Biochemist: The site on this addiction module antidote protein from Sphingomonadales mixes greasy helical side chains with charged groups and exposed loop backbone. How does a nanobody satisfy them all?

The target is: MRIECLARRAELQELPDQAVRAVRALRRWVAARGTGRCTMDSLRAQLGCLRAAVHLQLLLEEVGAAWPEPFSVSPPCCPRLSHDETTLAGMLSLAAAADRPGFDRLLSDLLAEDVRERLYHSARVLSGVLPA

The starting nanobody is: QVQLQESGGGLVQAGGSLRLSCTTSGFTSDNGALSWFRQAPGEEREFVGAINLRNDGTDYADSVKGRFTISRDNAKNTFYLQMNSLKTEDTAVYYCAKAELNFLLRDPGQYDYWGQGTQVTVSS

The two are predicted to dock like this:
């Protein structure tokens, strides 16, 4: 048993600011869905921008529809990332850097090529509308 | 028009077994999950178990793990809940449900479609 596999949980504060905002918005978006609250209001409040909220919702819907296993979402106040939240943060960082080969390496064992192409494009658009 | 219909409920003695069926129709994609929930009188709906529609991976509540099994028969558009070693605490109305997105599948609020429920009563 590899000790690193047992101990590896990244912290939210280790992520770039854009990724932190997206993961926090994901957590609140899922919570809103579970309680019947308006999901768009949740994303607008978290992101401060309607255009960013729309694009993040589209990205999250595609992720949720395509994910081969239940996507592990941490509670809103949790300082640590789930493995799936870490993957999402990686997707956003690689897309923001226009690193399509890195994006594919992250996801090729998880998602089919057509899904990866749609998610890459969606993440690219999102990175362009998130405030710095 | 997504439709879910449960059947197979009834009265069974503690320690016995029962198999519930959920007939499905109208799915526009095989994304997400099918799940069983149950609700005893005066309580909120409780997660029982789920099956992922793409890879048939399963998840179960701790209270039923090892006693209940979910399976599918795609030729019949039916998924099943096999309940073994039943306890009086398992008495409830059992619902099947479909979620379109794979987030927090133990939370009933994440589910988009619900069946009407079937009663299971476990007598001592």
């Amino acid at each position: 048993m590899r000790i690193e596999c047992l101990a590896r949980r990244a912290e939210l504060q280790e992520l770039p600011d854009q990724a932190v905002r997206a993961v926090r918005a994901l957590r609140r978006w899922v919570a809103a869905r579970g309680t019947g609250r308006c999901t768009m209001d949740s994303l607008r409040a978290q992101l401060g921008c309607l255009r960013a909220a729309v694009h993040l919702q589209l990205l999250l819907e595609e992720v949720g529809a395509a994910w081969p296993e239940p996507f592990s979402v941490s509670p809103p106040c949790c300082p640590r990332l789930s493995h799936d939240e870490t993957t999402l943060a990686g997707m956003l960082s690689l897309a923001a850097a226009a690193d399509r080969p890195g994006f594919d390496r992250l996801l090729s064992d998880l998602l089919a090529e057509d899904v990866r192409e749609r998610l890459y494009h969606s993440a690219r658009v999102l990175s362009g509308v998130l405030p710095a | 028009q997504v439709q879910l219909q449960e059947s197979g409920g009834g009265l069974v003695q503690a320690g016995g077994s029962l198999r519930l069926s959920c007939t499905t129709s109208g799915f526009t994609s095989d994304n997400g999950a099918l799940s069983w929930f149950r609700q005893a009188p005066g309580e909120e709906r409780e997660f029982v178990g789920a099956i992922n529609l793409r890879n048939d991976g399963t998840d179960y509540a701790d209270s039923v793990k090892g006693r209940f099994t979910i399976s599918r028969d795609n030729a019949k558009n039916t998924f099943y809940l096999q309940m073994n070693s039943l306890k009086t605490e398992d008495t409830a109305v059992y619902y099947c449900a479909k979620a379109e997105l794979n987030f927090l599948l133990r939370d009933p609020g994440q589910y988009d479609y619900w069946g009407q429920g079937t009663q299971v009563t476990v007598s001592s």

Structural biologist: All structures and binding effects here come from computation, not experiment. Numbering is sequential along each chain, not by an antibody scheme. The binder's CDR3 lays L101, F103 and Q110 against the target's helices, while N102 and CDR2 hydrogen-bond to the adjoining loop. Each variant is built on the best design so far, the baseline, and compared with it.

Biochemist: If the binder carries R54W, does binding suffer?

Structural biologist: Yes, it is predicted to suffer. This CDR2 arginine grazes target A65 and A66, whereas tryptophan rests on P68. That contact apparently does not repay replacing a flexible, charged side chain.

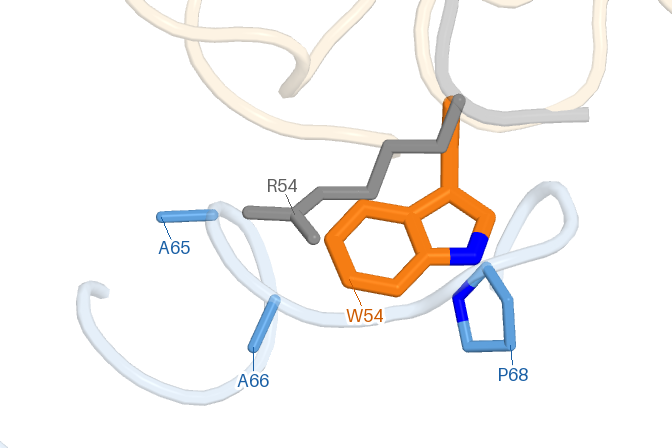
R54W near target A65, A66 and P68, with the old side chain gray, the new one orange and target residues blue. The close-ups each come from a single predicted structure, whose polar contacts are dashed; a bond that most other predictions lack is treated as absent in the text.

Biochemist: Does Q110F make the binder less effective?

Structural biologist: Yes, less effective in the model. Glutamine hydrogen-bonds to target R33 and the backbone of V30; phenylalanine only leans against them. Binder D112 gains a salt bridge to R33, but binder F103 and L104 lose hydrophobic contacts.

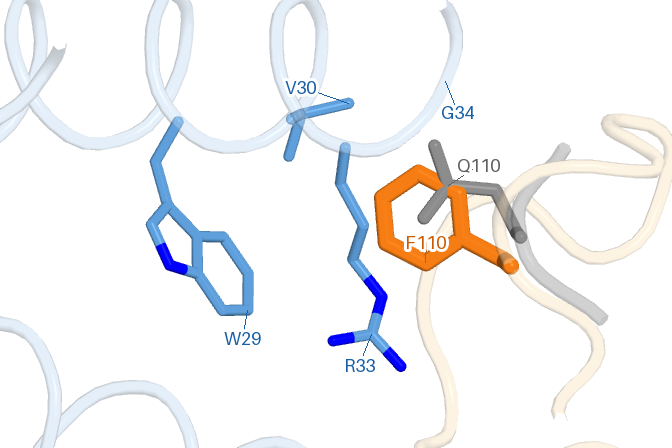
Q110F with target W29, V30, R33 and G34.

Biochemist: Is the G109N variant a better binder than the baseline?

Structural biologist: No, it is predicted to be poorer. This CDR3 glycine skims target R33 and G34. Asparagine contacts G34 and bonds to its backbone, but binder L101 loses contact with R33, which may outweigh the gain.

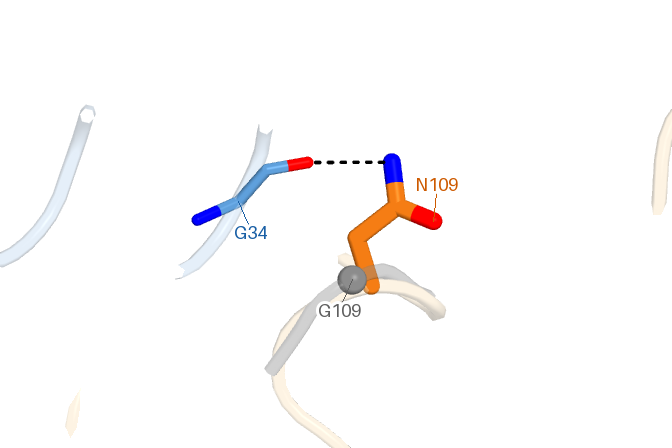
G109N beside target G34.

Biochemist: Should I expect L101H to boost binding?

Structural biologist: No, expect a steep decline. Leucine lies against target R33, E61, G64 and A65. With histidine, the binder cannot be placed reliably; perhaps a polar ring fits poorly in leucine's space.

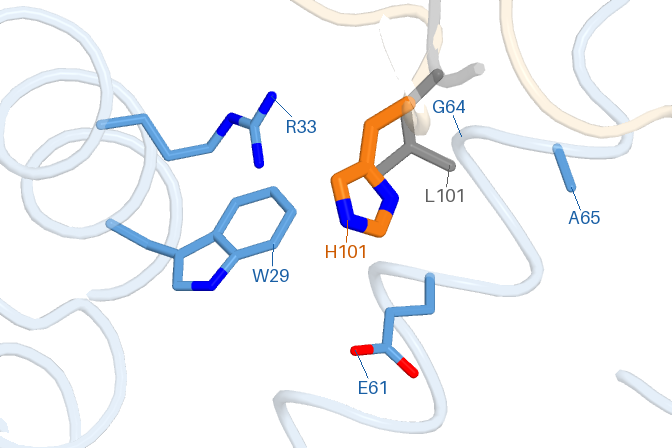
L101H with target W29, R33, E61, G64 and A65.

Biochemist: If F103I, G109K and Q110L come together, does binding suffer?

Structural biologist: Yes, predicted binding suffers badly, and no dependable complex emerges. The mutations remove the ring nestled among target L26, W29, V30, L60 and F71, the glycine near G34, and the amide that bonds near R33. No single one can be blamed.

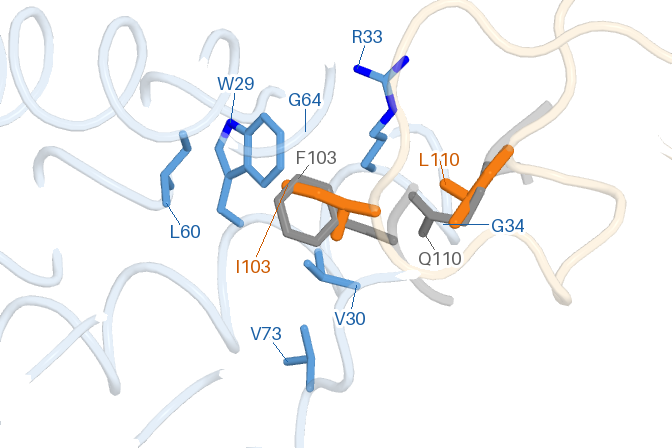
F103I and Q110L with target W29, V30, R33, G34, L60, G64 and V73.

Biochemist: Does N102Y render the binder less effective?

Structural biologist: No, it is modelled as about equally effective, so the baseline stays. Backbone-to-backbone bonds with target G64 and F71 survive. Tyrosine trades a hydrogen bond to W67's backbone for packing along W67 through P70, and binder R54 gains a bond to target A66. The main chain may matter most here.

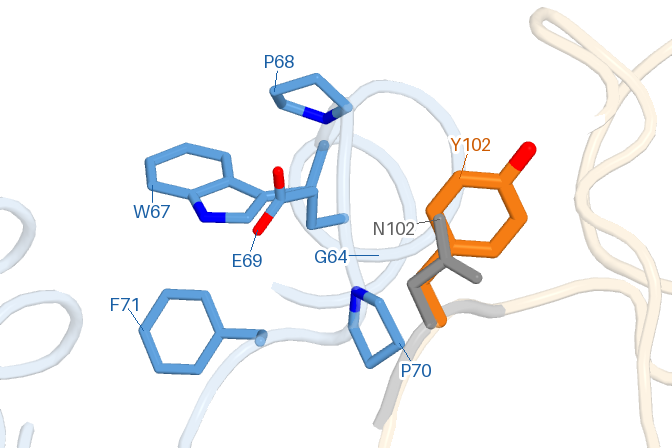
N102Y with target G64 and W67 through F71.

Biochemist: Is a variant with N52G, L101G and F103Y a better binder?

Structural biologist: No, it is predicted to be far poorer, with no trustworthy placement. The glycines remove side chains that bond to target P68's backbone and cover the patch around E61, while tyrosine adds a hydroxyl to the pocket ring. Their effects cannot be separated here.

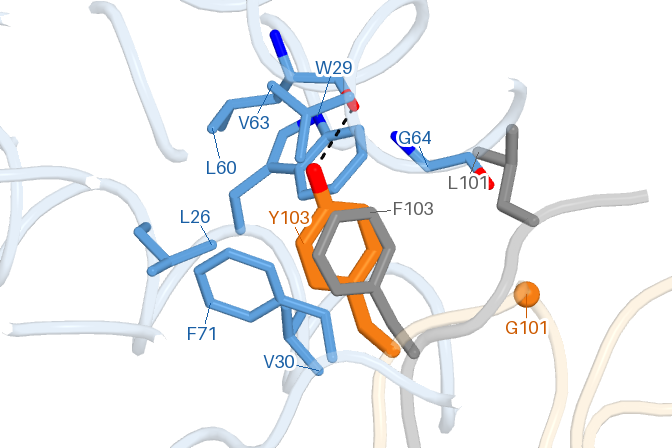
F103Y and L101G with target L26, W29, V30, L60, V63, G64 and F71.

Biochemist: Should I expect a boost from G109T?

Structural biologist: No, expect a decline. Threonine presses on target G34, and binder N102 gains a bond to target G64, so the contacts do not explain it. Since asparagine also loses, the loop may need glycine's backbone freedom.

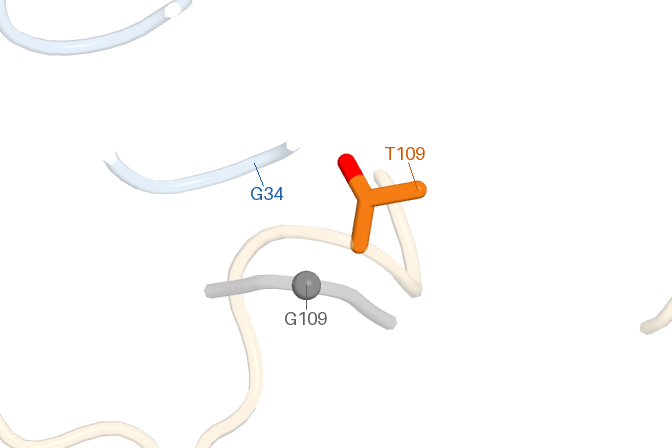
G109T beside target G34.

Biochemist: Would binding suffer with F103Y alone?

Structural biologist: No, predicted binding improves, and this becomes the baseline. Tyrosine keeps phenylalanine's contacts, adds target V73, and hydrogen-bonds to the backbone of L60 and G64. Its hydroxyl probably satisfies polar groups within a greasy pocket. That points to one or both glycines as the trouble in the earlier triple.

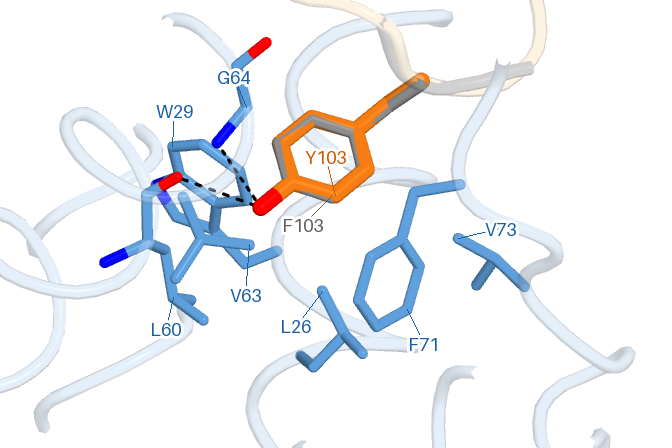
F103Y with target L26, W29, L60, V63, G64, F71 and V73.

Biochemist: Does E100H make this baseline less effective?

Structural biologist: Yes, by the prediction. At this CDR3 position, both side chains merely brush target G64 and A65, so the contacts offer no explanation.

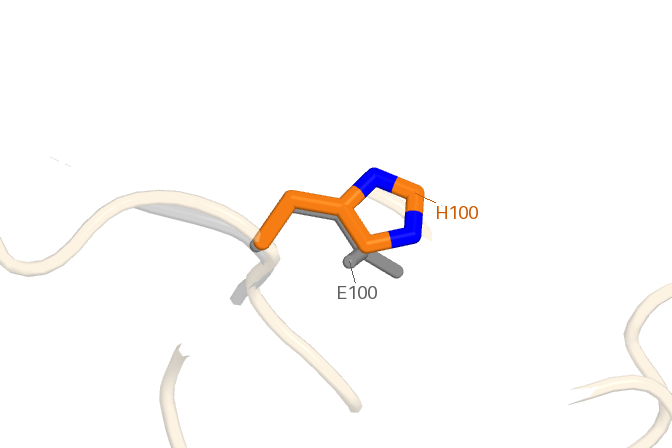
E100H, with no target residue near enough to draw.

Biochemist: Is the Q110E version the better binder?

Structural biologist: No, it is computed to be much poorer. Glutamate forms a salt bridge with target R33, but glutamine's hydrogen bonds to V30 and R33 disappear. Binder Y103 also loses its bond to target G64, and binder L104 its contact with V73. Like phenylalanine, glutamate lacks the amide's hydrogen-bond donor, which may help seat the loop.

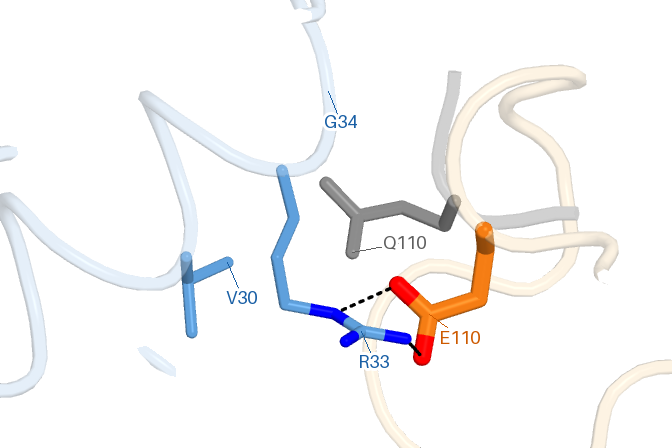
Q110E with target V30, R33 and G34.

Biochemist: Is Y103R likely to boost binding?

Structural biologist: No, expect a large drop. The model finds no convincing bound arrangement. Arginine would presumably bury a charge among target L26, L60 and F71 while giving up the ring's fit.

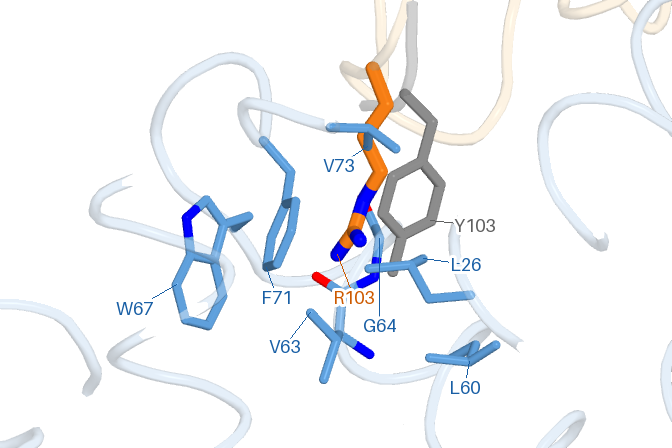
Y103R laid onto the baseline's pose, with target L26, L60, V63, G64, W67, F71 and V73.

Biochemist: If L104N is made, does binding suffer?

Structural biologist: No, it is predicted to improve, and the mutation is kept. Asparagine retains leucine's contacts with target V30 and V73, bonds to V73's backbone, and pairs its own backbone with F71's. Binder N102 also gains a bond to target G64. This stretch of CDR3 seems to fasten more closely to the target's main chain.

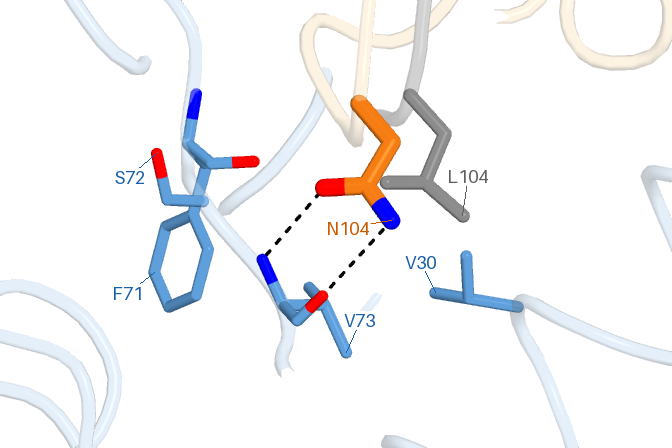
L104N with target V30, F71, S72 and V73.

Biochemist: Do N31D, G57K and R106G together make the binder less effective?

Structural biologist: No, more effective in the model, so all three carry forward. In CDR1, D31 rests on target A65 as asparagine does, and neighboring G32 gains a backbone-to-backbone bond with A65. K57 in CDR2 newly grazes target P68, while CDR3 position 106 has no lasting contact either way. The new bond may help, but no mutation can take individual credit.

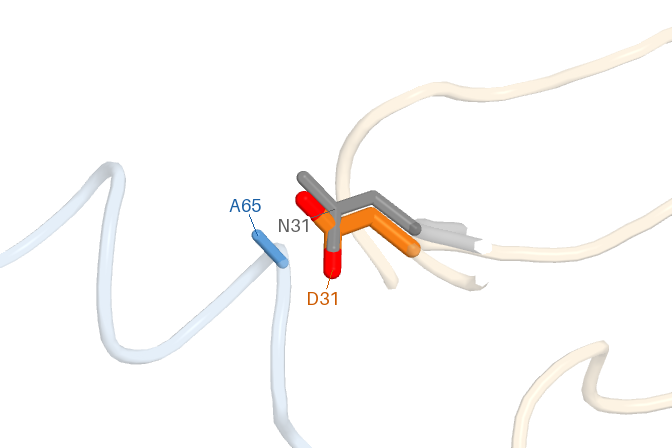
N31D beside target A65.

Biochemist: Is the D107R variant a better binder than that baseline?

Structural biologist: No, they are predicted to be on par, so aspartate stays. It only skims target G34, and arginine makes no persistent contact, which may be why reversing this CDR3 charge matters little.

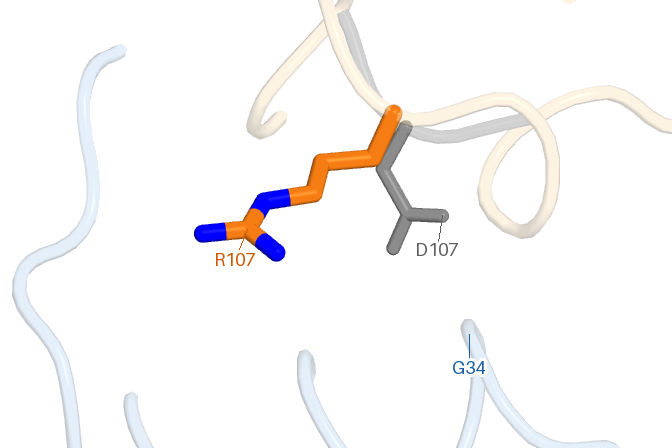
D107R near target G34.

Biochemist: Which design comes out best overall?

Structural biologist: The one carrying N31D, G57K, F103Y, L104N and R106G. It is predicted to bind far better than the start, with a confidently modelled interface.

Its sequence is: QVQLQESGGGLVQAGGSLRLSCTTSGFTSDDGALSWFRQAPGEEREFVGAINLRNDKTDYADSVKGRFTISRDNAKNTFYLQMNSLKTEDTAVYYCAKAELNYNLGDPGQYDYWGQGTQVTVSS

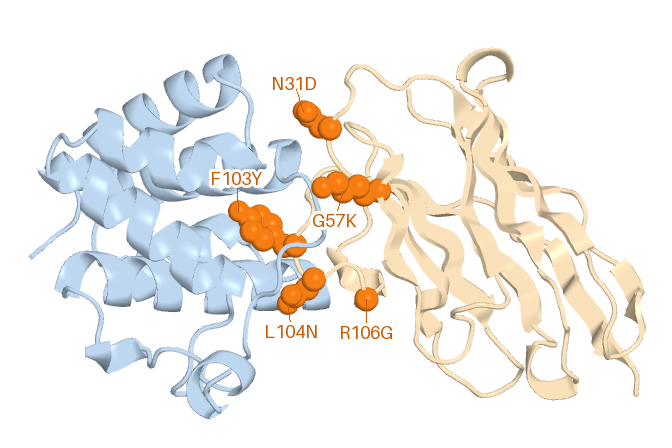
The whole final complex, target pale blue and binder pale orange, with side chains that differ from the start as orange spheres.

Biochemist: So what does this target want from a binder?

Structural biologist: The predictions favor a CDR3 that combines hydrophobic packing with hydrogen bonds to the target's backbone. That means leucine at 101, tyrosine in the pocket at 103, asparagine at 104, and glutamine at 110 beside target V30 and R33. Position 102 pairs through its backbone and accepts asparagine or tyrosine. Around this core, binder D31 and G32 meet target A65, binder N52 and N55 bond to target P68, and binder L105 covers target P70.

The predictions disfavor arginine in the pocket, histidine at 100 or 101, tryptophan at 54, and replacing glycine at 109 or the amide at 110. An added contact, even a salt bridge, appears to be a poor trade when it unsettles the core.